Side-chain replacements in a minibinder for ferrous iron transport protein A

The target is ferrous iron transport protein A from Zhihengliuella.

Target sequence: MGEEQTNEGTPPGDVEWIVTVEEKYRAQIGDVTAALESAGLRVDRVLKTLGIVCGSAGGDCRVAFASIEGVASVDAERSIRIAPPDSDVQ

Starting binder sequence: SSEEFEEILKSLKRLIKLFKRAIKLYKIVDKEEKKEVLVEIIELFRRFRELFREFVKSSDSESSKKFKKEIKKEIKDMEKKIKKLLKQ

Here is the predicted structure of the unmutated complex.
């Protein structure tokens, strides 16, 4: 059985976010990342050269993340699990 | 849902633009930075494919068919570009 996933940073109801930093703020991505963490983002990866911060947070966080200075866009990389897959065949 | 479909589609379009900018950046940076940018381009592509899988699950069949086809073409193009960069 190689089908079990370790959902360490993505509990049920959490969304994986892709946050794009404005190019002129790329040198300040550390500051933008810290602000995102303070707003509730559990940072998974920083693509510092591309100016992208990836992480997970609640689905309500889009507006908060989008309001941070230096954030160009916020996109959901959804892992939608409304119900456990093995609890219901329907 | 219609809202979920439109949000995922918007995100896919943004990521396509981001990928294209990443390819342009790759062309202008020095050798040391090219390696880092390539790793980041591959990671961006991986996340794009995950989002595309969610897009396929979220869409109704008829209105989304054109967009699915269009985005599959983008995926093939992205794969070809990454393969070329890996050969360098």
């Amino acid at each position: 059985m190689g089908e079990e996933q370790t959902n360490e940073g993505t509990p049920p109801g959490d969304v994986e976010w892709i946050v794009t930093v404005e190019e002129k703020y790329r040198a300040q991505i550390g500051d933008v990342t810290a602000a995102l963490e303070s707003a509730g983002l559990r940072v998974d990866r920083v693509l510092k050269t591309l100016g992208i911060v990836c992480g997970s947070a609640g689905g309500d966080c889009r507006v908060a993340f989008a309001s941070i200075e230096g954030v160009a866009s916020v996109d959901a990389e959804r892992s939608i699990r409304i119900a456990p897959p093995d609890s219901d065949v329907q | 849902s219609s809202e979920e479909f439109e949000e995922i589609l918007k995100s896919l379009k943004r990521l396509i633009k981001l990928f294209k900018r990443a390819i342009k950046l790759y062309k202008i940076v020095d050798k040391e930075e090219k390696k880092e940018v390539l790793v980041e381009i591959i990671e961006l592509f991986r996340r794009f494919r995950e989002l595309f899988r969610e897009f396929v699950k979220s869409s109704d069949s008829e209105s989304s068919k054109k967009f699915k086809k269009e985005i599959k073409k983008e995926i093939k193009d992205m794969e070809k570009k990454i393969k070329k960069l890996l050969k360098q």

All structures and binding changes described here are computed predictions, not laboratory observations.

Problem: With the starting binder as the baseline, does E40V in its second helix damage the interface?

Solution: Yes, predicted binding suffers greatly. Binder Glu40 rests against a target loop, hydrogen bonding to the backbone of Lys48, Thr49 and Leu50 and to the Thr49 side chain. The variant cannot be placed reliably, plausibly because valine has no carboxylate to accept those bonds.

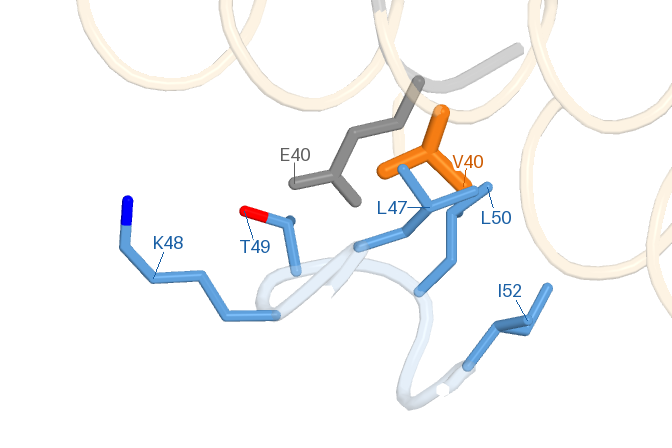
E40V overlaid on the baseline pose, with the old side chain gray, the new one orange, and target Leu47 through Leu50 and Ile52 blue. In every panel, a dashed line is a polar contact in that particular model; some don't hold up in repeat predictions, and the text doesn't count them.

Problem: Should I prioritize L25I, in the binder's first helix?

Solution: No, predicted binding falls. Binder Leu25 only grazes target Thr49 and Leu50, and the variant's position is uncertain, so the contacts leave the loss unexplained.

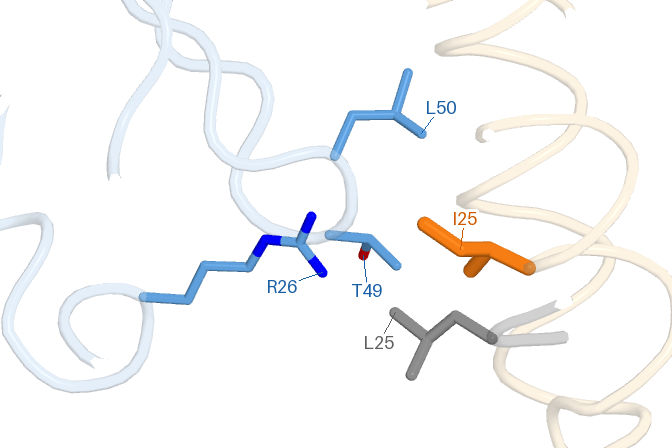
L25I with target Arg26, Thr49 and Leu50.

Problem: Does pairing L25V with E40D weaken or strengthen binding?

Solution: It weakens predicted binding sharply. Both replacements shorten side chains facing the target loop around Thr49, and no dependable complex emerges. Lost reach could be responsible, but this step cannot assign it to either position.

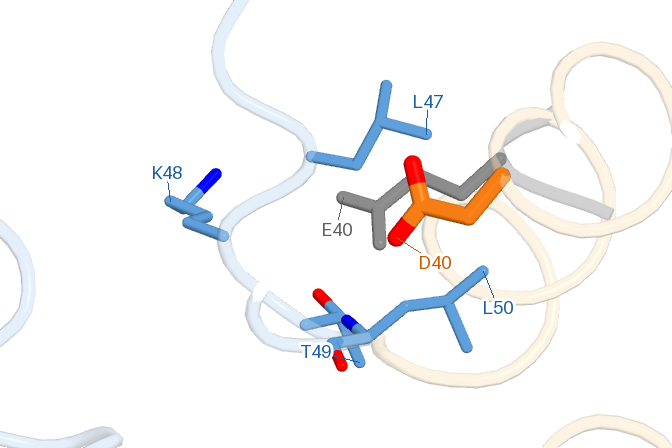
E40D overlaid on the baseline pose, with target Leu47 through Leu50.

Problem: Can you tell me whether S11H, in the first helix, harms the interface?

Solution: Yes, binding is expected to suffer. Binder Ser11 sits against target Asp75 and hydrogen bonds to it. Histidine's ring may be too bulky there, though its contacts cannot be established.

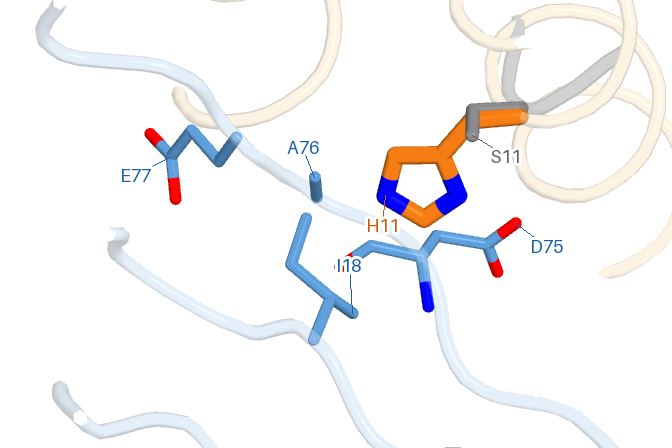
S11H overlaid on the baseline pose, with target Ile18 and Asp75 through Glu77.

Problem: Is L18I in the first helix with E36S in the second worth prioritizing?

Solution: No, computed binding drops. Binder Leu18 leans on target Thr20, while binder Glu36 forms a salt bridge with target Lys48. Altered branching or lost charge could matter, but the variant has no trustworthy placement.

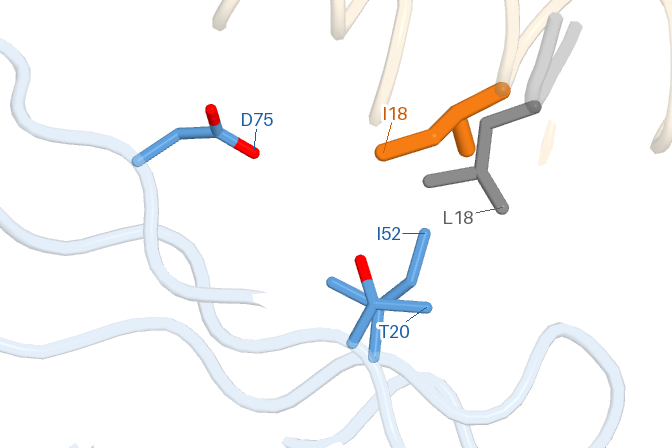
L18I with target Thr20, Ile52 and Asp75.

Problem: Do E36D and R47Q, both in the second helix, weaken or strengthen binding?

Solution: They greatly weaken modelled binding. Binder Arg47 forms salt bridges with target Asp44 and Glu77, which neutral glutamine cannot reproduce. The shorter binder Asp36 might also miss target Lys48. With the complex unresolved, neither explanation is isolated.

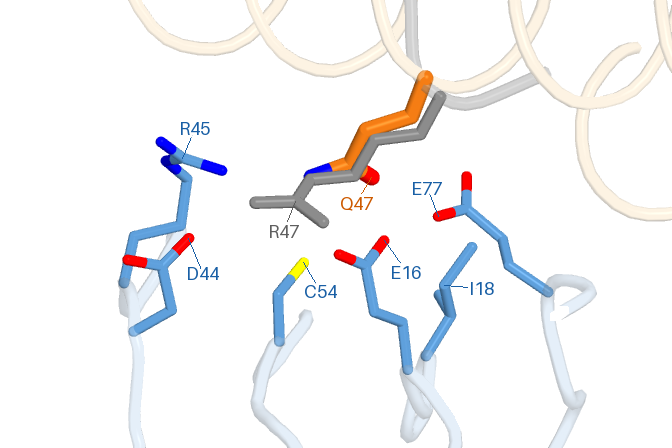
R47Q with target Asp44, Arg45, Cys54 and Glu77.

Problem: Would R21Y, in the first helix, damage the interface?

Solution: Yes, predicted binding suffers badly. Binder Arg21 has no consistent target partner, and the tyrosine variant finds no convincing fit. The contacts do not explain why trading a flexible, charged side chain for an aromatic one costs so much.

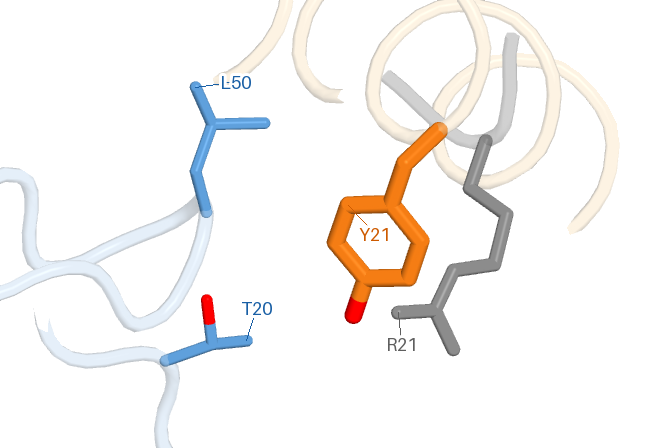
R21Y with target Thr20 and Leu50.

Problem: Should I favor E7A in the first helix together with I41V in the second?

Solution: No, expected binding declines. Alanine cannot keep binder Glu7's salt bridge to target Arg62, and valine trims binder Ile41, which only brushes target Leu50. The lost charge is a plausible cause, but it is not tested alone and the new geometry is uncertain.

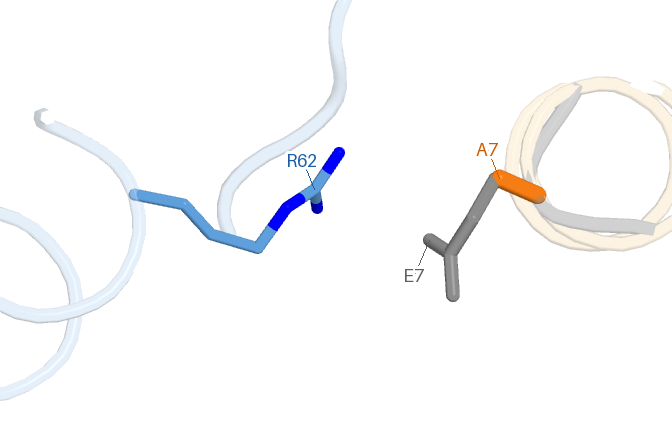
E7A overlaid on the baseline pose, with target Arg62.

Problem: Does I8K, in the first helix, weaken or strengthen binding?

Solution: It strengthens predicted binding greatly, and I8K enters the previously unchanged baseline. Neither Ile8 nor Lys8 of the binder holds a lasting target contact, so direct interactions do not explain the gain. Lysine may suit solvent exposure or the target's net negative charge better.

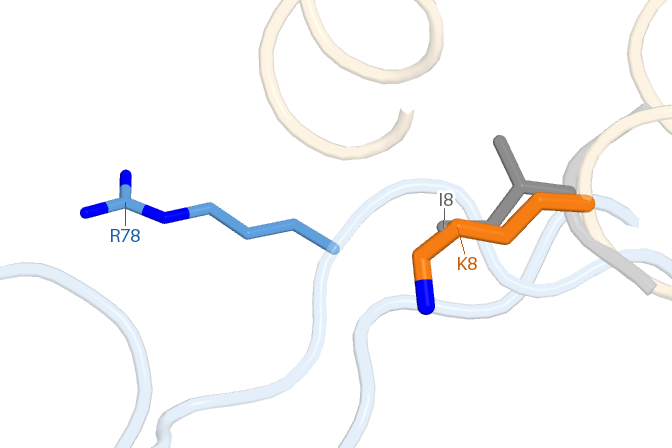
I8K with target Arg78.

Problem: On this new baseline, do the first-helix replacements E4M and L18R hurt the interface?

Solution: Yes, computed binding suffers severely. Binder Glu4 scarcely reaches target Arg81, whereas binder Leu18 lies against target Thr20. A long, charged arginine may fit that spot poorly, though the variant has no clear docking position and methionine could contribute.

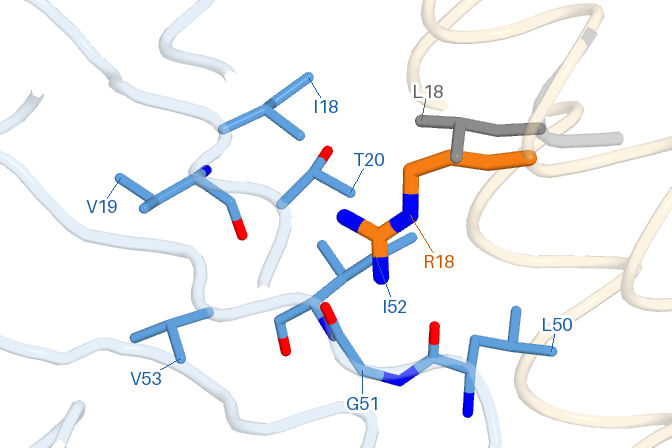
L18R overlaid on the baseline pose, with target Ile18, Thr20 and Ile52.

Problem: Does V37A, in the second helix, deserve priority?

Solution: No, predicted binding falls. Binder Ala37 touches target Thr49 as valine does, and binder Leu25 and Ile41 now settle against target Leu50. These additions apparently do not make up for the smaller nonpolar side chain.

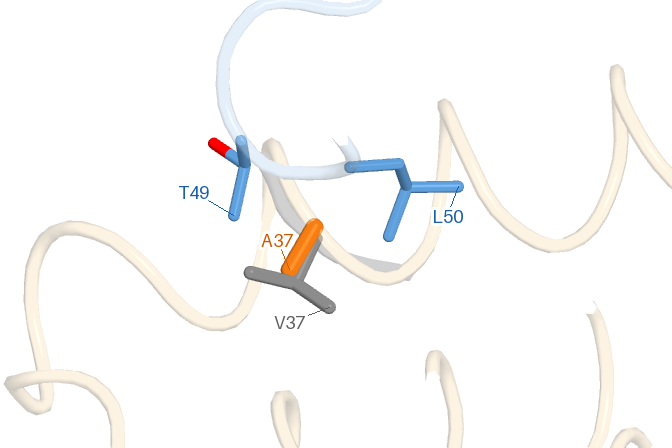
V37A with target Thr49 and Leu50.

Problem: Is binding weaker or stronger with R14V in the first helix?

Solution: It is predicted to be much weaker. Binder Arg14 forms a salt bridge with target Asp75, despite the like charge of target Arg62 nearby; valine merely rests against Asp75. The binder shifts, its Glu7 loses Arg62, and its Ser11 leaves Asp75 to hydrogen bond with the backbone of target Ala76 and Glu77. Arginine thus seems to hold this helix in place.

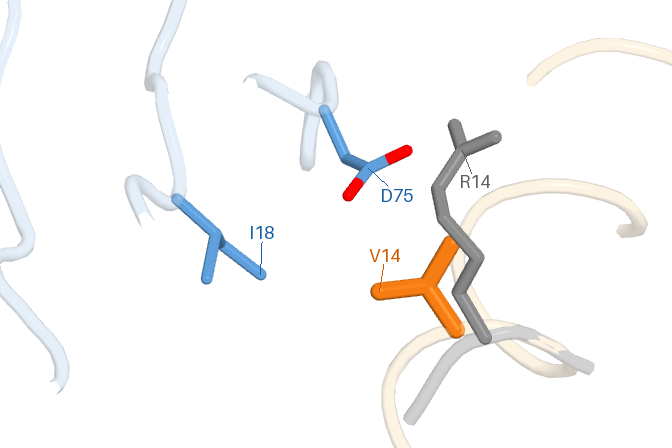
R14V with target Ile18 and Asp75, with the old binder overlaid on the new pose.

Problem: Does L18R combined with the second-helix replacement E54S damage the interface?

Solution: Yes, modelled binding suffers heavily. Serine gives up binder Glu54's salt bridge to target Arg78, and arginine again replaces the leucine beside target Thr20. No reliable arrangement results. Two losses involving L18R cast suspicion on it without isolating it.

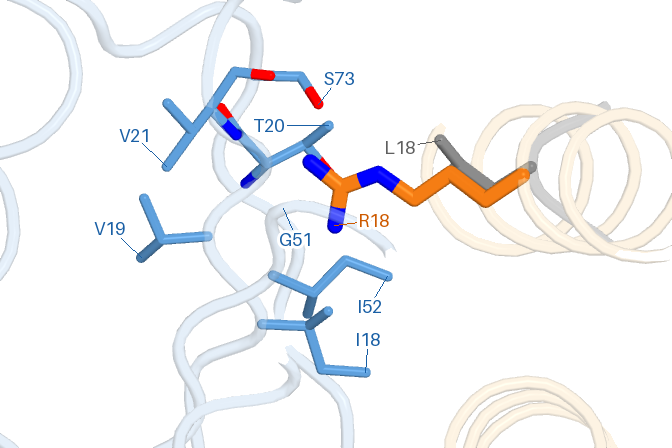
L18R overlaid on the baseline pose, with target Thr20, Ile52 and Ser73.

Problem: Should I prioritize R14K when choosing binders to make?

Solution: No, predicted binding falls steeply. Binder Lys14 keeps the positive charge but only skims target Ser73 and Asp75, losing the salt bridge. Arginine's reach and broad guanidinium group probably matter beyond charge alone.

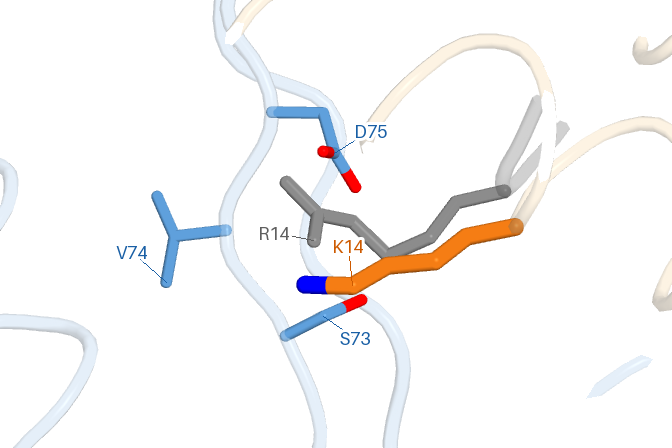
R14K with target Ser73, Val74 and Asp75.

Problem: Do S11K and E40R together weaken or strengthen binding?

Solution: They weaken computed binding drastically, leaving the binder's placement in doubt. Lysine may crowd the spot where binder Ser11 meets target Asp75, and arginine cannot accept the hydrogen bonds that binder Glu40 takes from the target loop. Either could be responsible.

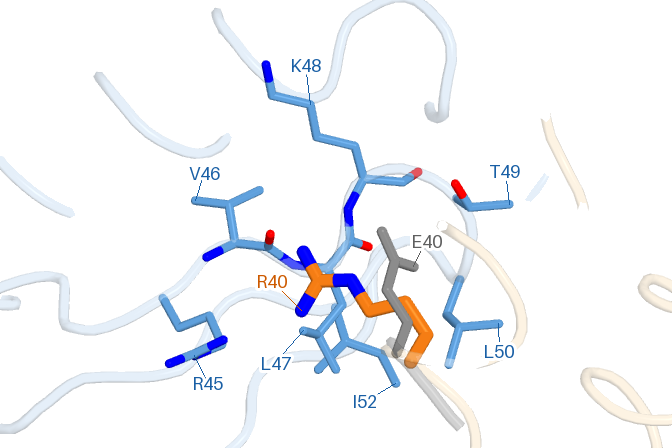
E40R overlaid on the baseline pose, with target Arg45 through Leu50.

Problem: Would V37L with E40R harm the interface?

Solution: Yes, binding is expected to suffer greatly. Binder Val37 and Glu40 both touch target Thr49, and both replacements add bulk there. Reversing the charge beside the loop's backbone NH groups is a likely cause, but there is no credible structure to check, and leucine may share the blame.

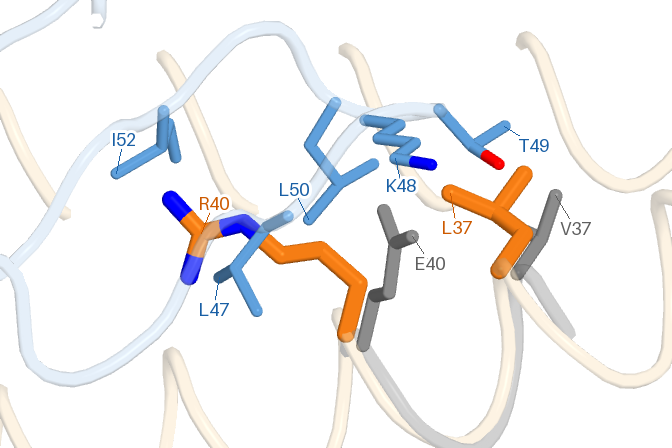
E40R and V37L overlaid on the baseline pose, with target Leu47 through Leu50.

Problem: Should V37N with E43Y, both in the second helix, be a priority?

Solution: No, predicted binding drops sharply. Binder Asn37 swaps nonpolar contact with target Thr49 for a hydrogen bond. Binder Tyr43 hydrogen bonds to target Asp44 and lies against Arg45, Leu47 and Cys54, but lacks glutamate's salt bridge to Arg45. Despite some gains elsewhere, binder Glu7 and Leu18 lose target Arg62 and Thr20, respectively. The losses appear to outweigh the new contacts.

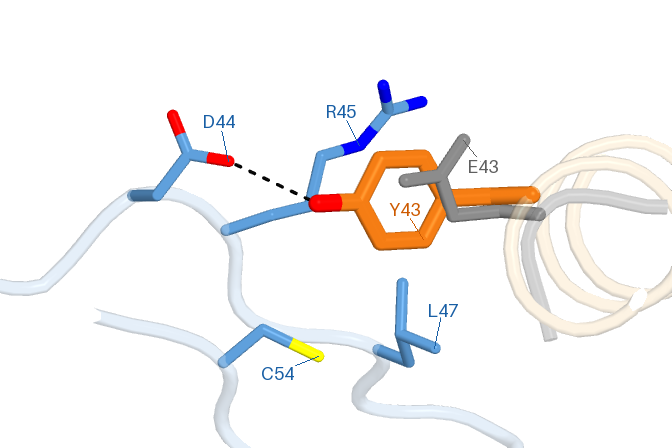
E43Y with target Asp44, Arg45, Leu47 and Cys54.

Problem: Do E40D and E50R, both in the second helix, weaken or strengthen binding?

Solution: They strengthen predicted binding, and both join the baseline. Binder Asp40 keeps hydrogen bonds to the backbone and side chain of target Thr49, though not those to Lys48 and Leu50. Binder Arg50 trades glutamate's salt bridge with target Arg78 for one with target Glu77, while staying near Arg78's like charge. Binder Arg14 now touches target Ser73 and is no longer close to target Arg62. Neither replacement can be credited alone, but the earlier loss with L25V evidently does not rule out aspartate.

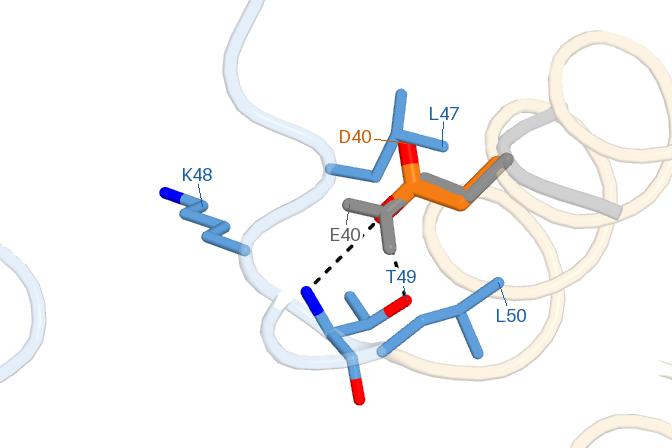
E40D with target Leu47, Lys48, Thr49 and Leu50.

The best design carries I8K, E40D and E50R. It is predicted to bind far better than the start, with a confidently modelled interface.

Final binder sequence: SSEEFEEKLKSLKRLIKLFKRAIKLYKIVDKEEKKEVLVDIIELFRRFRRLFREFVKSSDSESSKKFKKEIKKEIKDMEKKIKKLLKQ

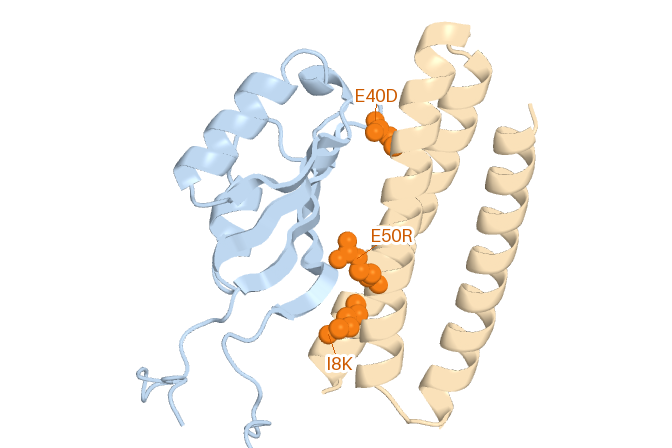
The final complex, with the target pale blue, the binder pale orange, and the I8K, E40D and E50R side chains as orange spheres.

On the binder's first helix, the predictions favor a small, polar Ser11 and specifically arginine at position 14, both facing target Asp75. They also favor leucine at binder position 18 against target Thr20 and an acid at position 7 opposite target Arg62, although those positions change only in paired replacements. Binder Lys8, Arg21 and Leu25 are preferred for reasons the contacts leave open.

On the second helix, they favor a carboxylate at position 40 and nonpolar Val37, both against the target's Thr49 loop. Paired replacements suggest matching charges too: binder Glu43 with target Arg45, binder Arg47 with target Asp44 and Glu77, and binder Arg50 with target Glu77. The predictions discourage bulk at binder position 11, arginine at 18, valine or arginine at 40, and treating lysine as a substitute for Arg14.